Student: What is the target, and where do we start?

Tutor: The target is a DUF6950 domain-containing protein from Enterobacteriaceae; DUF means "domain of unknown function". The binder is a nanobody, a single antibody domain, and both chains are numbered sequentially from their first residue.

Student: Then these are the two sequences.
Target: MFKKQAQLTDYINSLIGKPLQYGIVDCNIATLKVVDILFDTDYHDKIFQKYTDAKSGYALAKKEIGYTNAVDFLKKYYQETDIPSDGGLTIKKIKAGRLNEYHIGIVYSGFVLALKDGVFQMVPLFDTEYDLLLGVK
Starting binder: QVQLQESGGGLVQAGGSLRLSCAASGTTISSYSWGWYRQAPGKQREWVAGIDKSGNTKYADFVKGRFTISRDNAKNTVFLQMNSLKPEDTAVYYCNRLGRRRSERVEPWGKGTQVTVSS

This is the structural model for those sequences.
Amino acid sequence: MFKKQAQLTDYINSLIGKPLQYGIVDCNIATLKVVDILFDTDYHDKIFQKYTDAKSGYALAKKEIGYTNAVDFLKKYYQETDIPSDGGLTIKKIKAGRLNEYHIGIVYSGFVLALKDGVFQMVPLFDTEYDLLLGVK
Amino acid sequence: QVQLQESGGGLVQAGGSLRLSCAASGTTISSYSWGWYRQAPGKQREWVAGIDKSGNTKYADFVKGRFTISRDNAKNTVFLQMNSLKPEDTAVYYCNRLGRRRSERVEPWGKGTQVTVSS
């Protein structure tokens, strides 16, 4: 518990203030790293630094880890909940292009780490709207 | 109109205990999930604890087993039992509904209840 919490804290802190950079610092990379920390998986490294745009990133994640529908994939590890806990995920369905249907935020200490204005920021959870909240089983 | 009234705060020595209450009017406690938050001077309001409609609970890491959230549906009240208090717990404590939309959350917030832990 405490080892995973410390890893989660360190990773989230490393993202605060970072601008979007596909394949390095983006929602897919961050989400998969959190899954890896919490559930002892190795998804992050299968796609990290291997794509430079959203379309190629989606294609690579589909090919390498079967990440075709983010919610279906994440429900293998998470459950729906009303309680925001560390490492949980906010999911908001977005009508944007063909590539990404979901805006995913990472819950930490009553905040959500999410891209806002092209930069990863901690936004108070109380000020965040979402369609689904996922928590660790 | 939904209104929240926090109470039970006060001045307490480190290692002491307090029990906070959140009385709700205009809403039914059992119909929603609830949380406690706190805000120290110069800091943002942070989540402390939550309880869902089924009674499942979760806590922020800094709680480390010292606090317990609960509710009494008959009294329409949410509680936070705080044990082994530390000076770092000094803050104004607030309750609110947890929800996906702002319409499920209560605005304005209650006035909160001050907890002051002396060393």
Which part of the target does the binder face?

Tutor: Mostly loops and strand edges. One stretch runs from the target's Glu80 to Asp86, with Ile83 and Pro84 offering greasy surface among acids. Another runs from Pro124 to Leu132, where Phe126 is a large aromatic and Asp127, Glu129 and Asp131 are negative. In the starting model, the binder's CDR3 arginines pair with those acids, while CDR1, CDR2 and nearby framework cover the first stretch. Structures and outcomes here are all computed by a prediction model, and no experiment has checked them.

Student: The first round puts alanine in place of Gly50, in the binder's CDR2. What happens?

Tutor: The predicted effect is negative, so the start remains the reference. Gly50 only grazes the target's Ile83, and Ala50 rests against it properly. Elsewhere, though, the binder's Ser33 loses its hydrogen bond and contact with Asp82, and Trp47 lets go of Ile83. The small gain probably doesn't cover those losses.

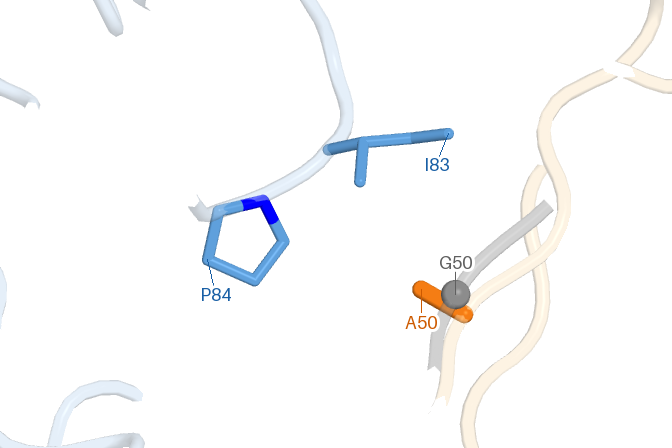
Close-up of alanine in place of Gly50, old side chain gray and new one orange, with the target's Ile83 and Pro84 in blue. Only one of the repeated predictions is pictured each time, with dashes for its possible hydrogen bonds; a bond that most other predictions lack is treated as absent in the text.

Student: Next, tyrosine in place of Arg100, in CDR3.

Tutor: The predicted effect is strongly negative, and the reference stays. Arg100 forms a salt bridge with the target's Glu80 and hydrogen bonds with the backbone of Tyr130 and Asp131. With tyrosine the model can't place the binder reliably, so there are no new contacts to read. A likely reason is that tyrosine lacks the positive charge that answers Glu80.

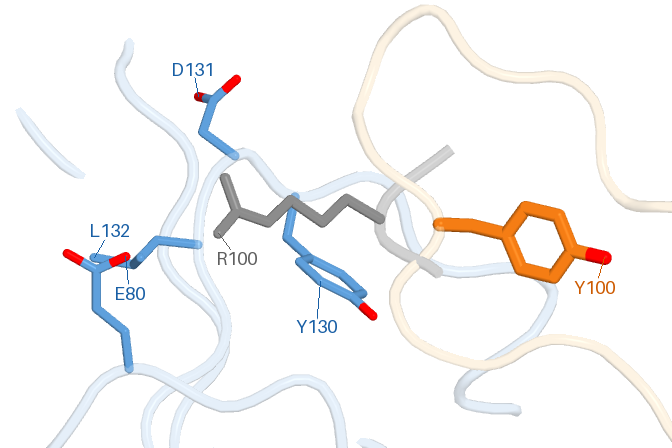
Close-up of tyrosine in place of Arg100, with the target's Glu80, Tyr130, Asp131 and Leu132.

Student: The third round has two mutations: threonine in place of Ser33 in CDR1, and isoleucine in place of Arg105 in CDR3.

Tutor: Again strongly negative, with no change of reference. Ser33 hydrogen-bonds to the target's Asp82, and Arg105 reaches the backbone of Phe126 and Thr128. The variant has no dependable placement. Isoleucine can't make Arg105's side-chain hydrogen bonds, which may contribute, but this round can't divide the blame.

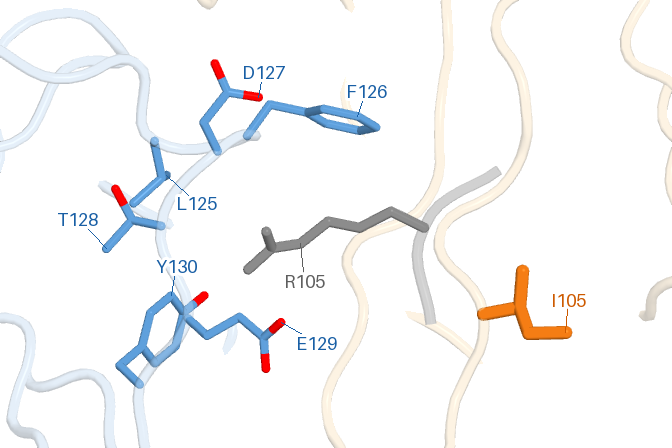
Close-up of isoleucine in place of Arg105, the variant laid onto the earlier design's pose, with the target's Leu125, Phe126, Asp127, Thr128, Glu129 and Tyr130.

Student: Now threonine in place of Lys53 in CDR2, together with asparagine in place of Val106 in CDR3.

Tutor: The pair has a negative predicted effect, so the reference holds. Both original residues sit at the margin, Lys53 near the target's Asp82 and Val106 near Phe126, and both replacements lose even that. Arg105 gains a hydrogen bond to Tyr130, but Arg100 loses its hydrogen bonds to the backbone of Tyr130 and Asp131. That loss probably matters more, though which mutation causes it is unclear.

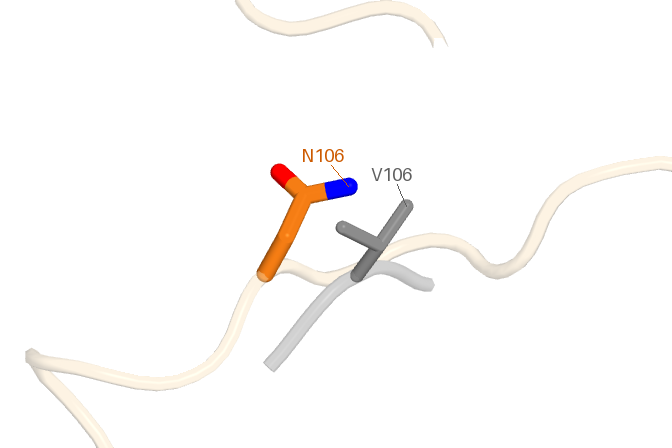
Close-up of asparagine in place of Val106, with no target residue close enough to be drawn.

Student: Another pair: arginine in place of Ser33, and glutamate in place of Lys53.

Tutor: Strongly negative in prediction, and not carried forward. Ser33 starts out bonded to Asp82, with Lys53 at the edge of the same residue. The new arrangement can't be modelled with confidence. Glutamate places a negative charge near an acidic stretch, a plausible problem, but the large arginine arrives at the same time.

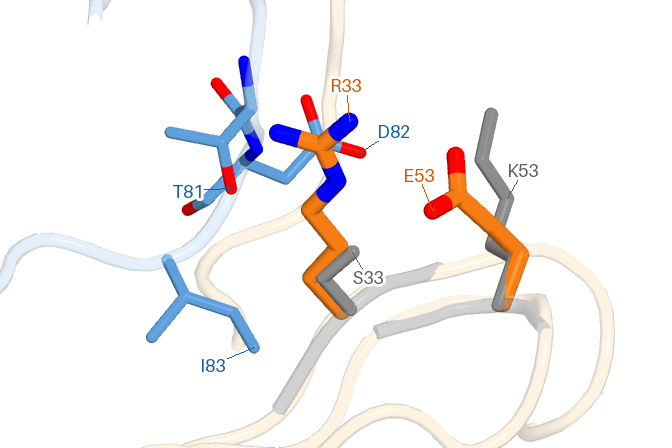
Close-up of arginine in place of Ser33 and glutamate in place of Lys53, the variant laid onto the earlier design's pose, with the target's Thr81, Asp82 and Ile83.

Student: What about serine in place of Asp52, in CDR2?

Tutor: The predicted effect is strongly negative; the reference is unchanged. Asp52 rests against the target's Ile83, and with serine the predicted placement is no longer trustworthy. One contact with a greasy residue doesn't explain so large a drop. Serine is smaller and uncharged, but the contacts don't show which difference counts.

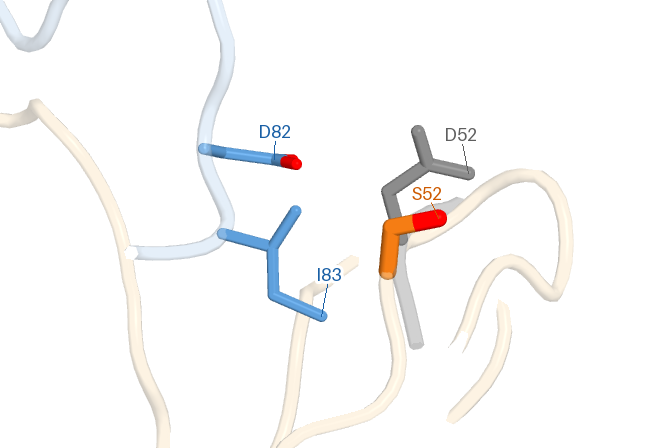
Close-up of serine in place of Asp52, with the target's Asp82 and Ile83.

Student: The seventh round puts tyrosine in place of Lys58, at the end of CDR2.

Tutor: Negative, so the start is still the reference. Lys58 touches the target's Ile83 and hydrogen-bonds to the backbone of Val136. Tyr58 keeps Ile83 but loses that bond. Arg100 gains a salt bridge with Asp82, while Trp47, Asp61 and Leu98 each lose a contact. Perhaps tyrosine's bulk suits this spot poorly.

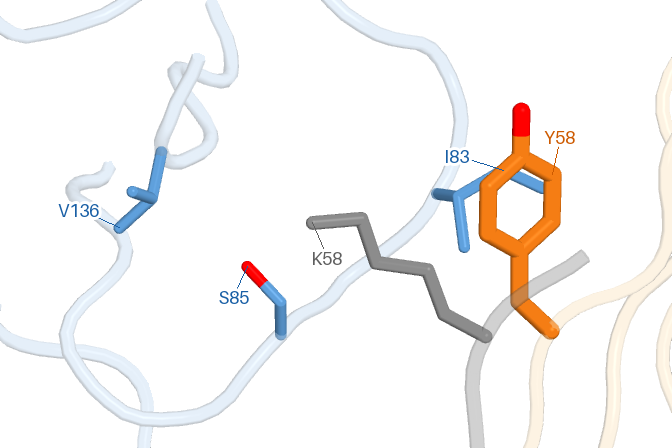
Close-up of tyrosine in place of Lys58, with the target's Ile83, Ser85 and Val136.

Student: And glycine in place of Glu104, in CDR3?

Tutor: Its predicted effect is close to neutral, and the reference stays. Neither residue holds a steady contact with the target, yet the whole pose shifts. The binder's Tyr37 and Arg45 gain contact with Phe126, while Lys58 loses its bond to Val136 and Asp61 its contact with Gln5. Gains and losses may roughly cancel.

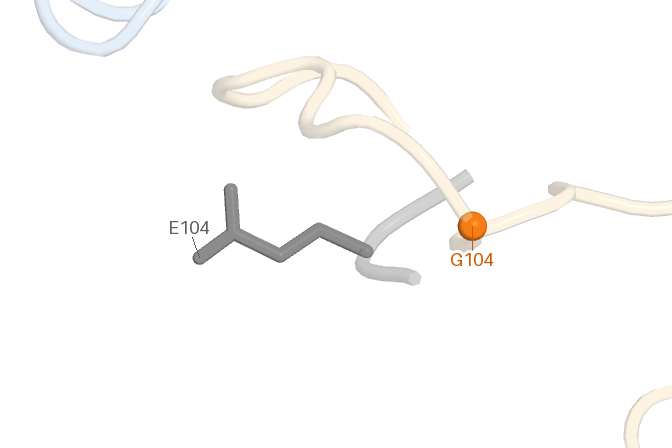
Close-up of glycine in place of Glu104, the old binder laid onto the new pose, with no target residue close enough to be drawn.

Student: Position 33 returns, this time alone: lysine in place of Ser33.

Tutor: Strongly negative, and the reference is kept. Ser33's hydrogen bond to Asp82 is at stake, and the lysine variant has no reliable pose. Opposite charges might seem to favor lysine beside an aspartate, so charge alone isn't enough here. The longer side chain may simply not fit.

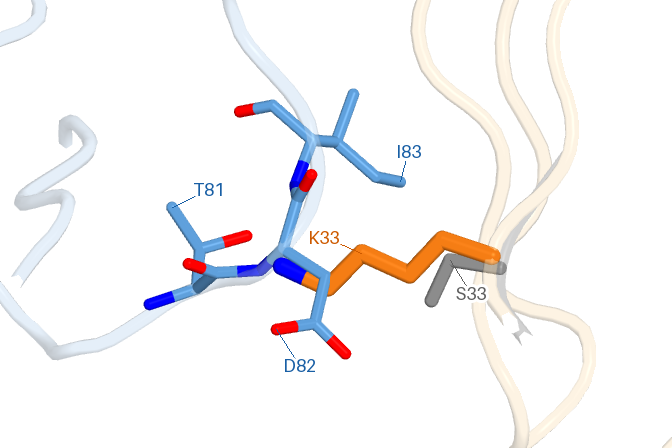
Close-up of lysine in place of Ser33, the variant laid onto the earlier design's pose, with the target's Thr81, Asp82 and Ile83.

Student: Position 58 is back too, with asparagine in place of Lys58.

Tutor: Here the predicted effect is positive, and this design becomes the reference. Asn58 gives up Ile83 and the backbone of Val136, and instead hydrogen-bonds to the backbone of the target's Pro84. Trp47, Asp61 and Leu98 lose the same contacts as with tyrosine, so those losses don't decide the outcome. A short polar side chain seems to suit this spot better than a bulky aromatic.

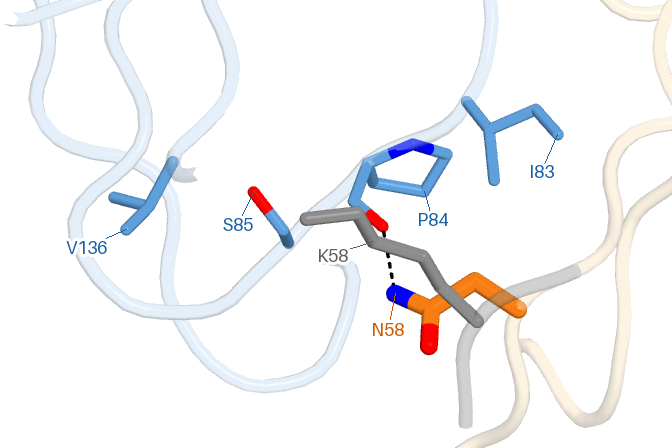
Close-up of asparagine in place of Lys58, with the target's Ile83, Pro84, Ser85 and Val136.

Student: On that new reference, asparagine replaces Asp52.

Tutor: The effect is predicted to be negative, so Asp52 stays. That is surprising on contacts: Asn52 keeps Ile83 and adds a hydrogen bond to Asp82, and Asn58 now touches Ile83 as well. Only Ser33's contact with Asp82 goes. The contacts don't explain the result.

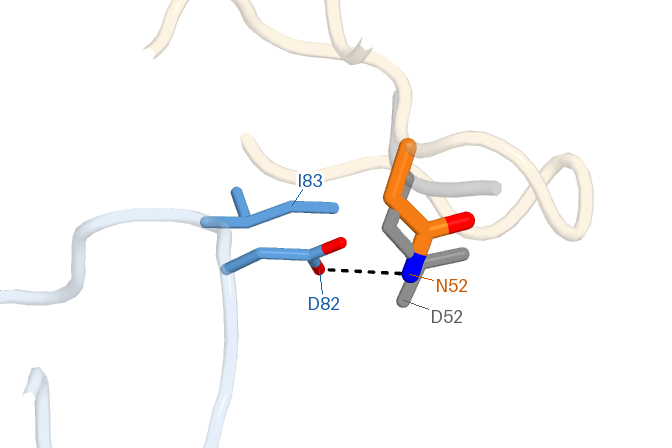
Close-up of asparagine in place of Asp52, with the target's Asp82 and Ile83.

Student: Round twelve moves to CDR3: phenylalanine in place of Arg102.

Tutor: Positive, and it becomes the reference. Arg102 pairs with the target's Asp127 in the starting model, but in the current reference it only brushes Glu129. Phe102 lies against Asp127, Thr128 and Glu129, and its own backbone hydrogen-bonds to Glu129. The broad aromatic ring probably covers this surface better than a loosely held arginine.

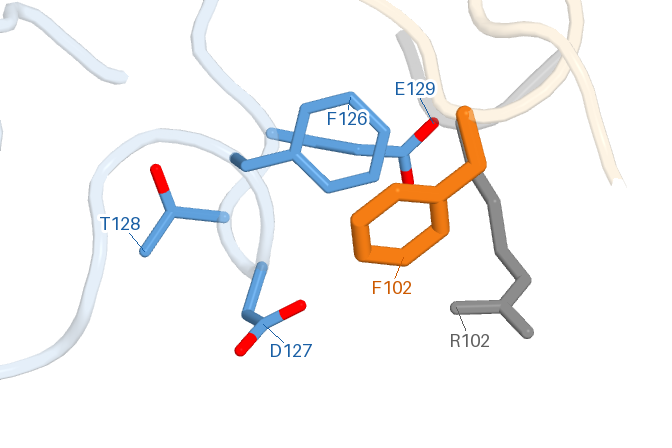
Close-up of phenylalanine in place of Arg102, with the target's Phe126, Asp127, Thr128 and Glu129.

Student: Next, alanine in place of Gly50 again, now with tyrosine in place of Glu107 in CDR3.

Tutor: Together they have a positive predicted effect, and the pair is carried forward. Ala50 again settles on Ile83. Glu107 barely meets the target's Phe126 in the reference, whereas Tyr107 lies firmly against it, as one aromatic beside another well might. Ser33 and Asp52 lose contacts. Alanine alone is negative on the starting design, but the background has changed since, so the credit can't be assigned to either mutation.

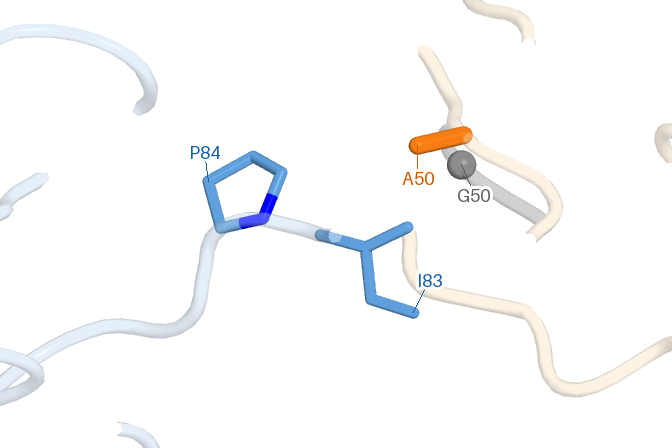
Close-up of alanine in place of Gly50, with the target's Ile83 and Pro84.

Student: Then valine in place of Ile29, in CDR1.

Tutor: Essentially neutral, so the reference doesn't move. Neither side chain has a steady contact with the target, and the two are similar in size and greasiness.

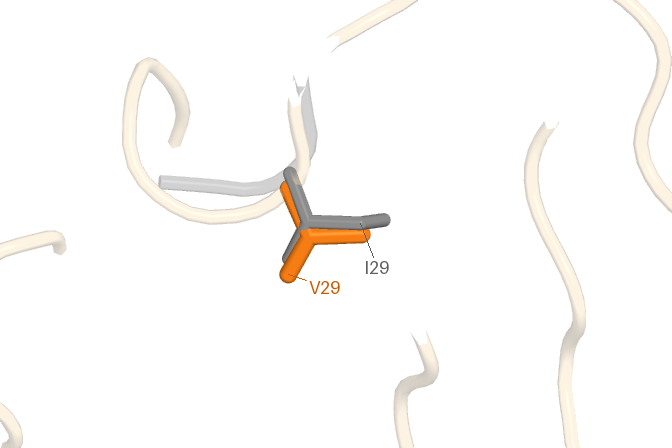
Close-up of valine in place of Ile29, with no target residue close enough to be drawn.

Student: And lysine in place of Ile51, in CDR2?

Tutor: No real difference is predicted, and Ile51 stays. Both residues only skim the target's Ile83, so even a switch from greasy to charged changes little at the interface.

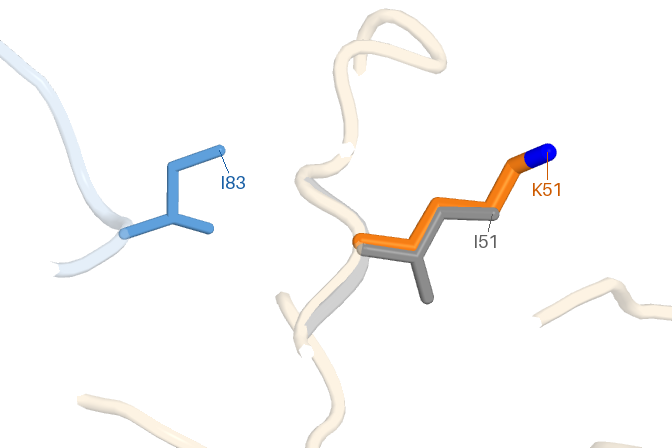
Close-up of lysine in place of Ile51, with the target's Ile83.

Student: The last round puts methionine in place of Arg101, in CDR3.

Tutor: Strongly negative, so the reference stands. Arg101 forms a salt bridge with the target's Asp131, hydrogen-bonds to the backbone of Tyr130 and touches Glu129. Met101 keeps only a contact with Asp131, and the neighboring Arg100 loses its hold on Tyr130. Methionine has no charge to offer an acid, which probably costs a lot here.

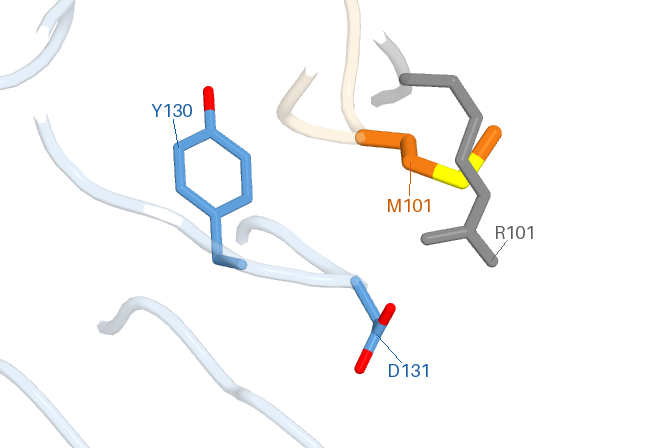
Close-up of methionine in place of Arg101, the old binder laid onto the new pose, with the target's Tyr130 and Asp131.

Student: So which design comes out on top?

Tutor: The one with Ala50, Asn58, Phe102 and Tyr107, predicted to be far better than the start.
Final binder: QVQLQESGGGLVQAGGSLRLSCAASGTTISSYSWGWYRQAPGKQREWVAAIDKSGNTNYADFVKGRFTISRDNAKNTVFLQMNSLKPEDTAVYYCNRLGRRFSERVYPWGKGTQVTVSS

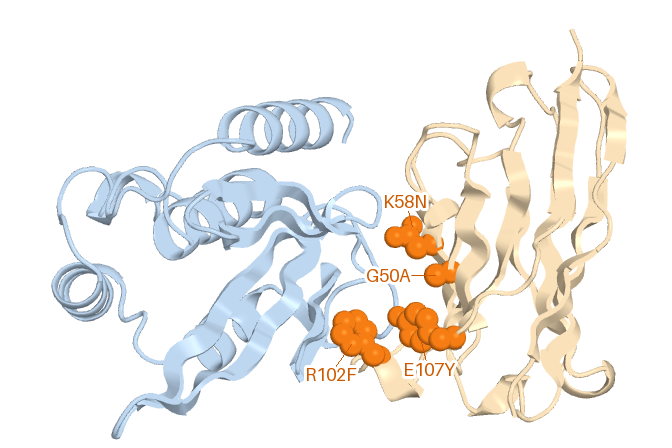
The whole final complex, target pale blue and binder pale orange, with the side chains that differ from the start as orange spheres.

Student: What does this target want from a binder, then?

Tutor: The predictions favor a CDR3 that mixes positive charge with aromatic surface. Arginine suits positions 100 and 101, facing the target's acids and the backbone around Tyr130; tyrosine at the first and methionine at the second are both strongly negative. Arg105 also bonds to the target's backbone, but its only replacement comes alongside a change at Ser33, so its own weight is uncertain. An aromatic works at 102, over Asp127 to Glu129. Tyrosine at 107 looks promising against Phe126, though it is only tried together with Ala50.

Student: And the CDR1 and CDR2 side?

Tutor: Position 58 favors a short polar residue, asparagine, that can reach the backbone of Pro84; tyrosine does worse there. Serine is the best residue tried at 33, and lysine alone is strongly negative, so a long side chain is best avoided even beside Asp82. Keep aspartate at 52, since serine and asparagine both lose, for reasons the contacts leave open. Alanine at 50 depends on its surroundings: negative alone on the start, part of a positive pair later. Positions 29, 51 and 104 tolerate the single changes tried, so they offer little to gain from those swaps. Above all, the predictions advise against giving up the arginines that face the target's acids at 100 and 101.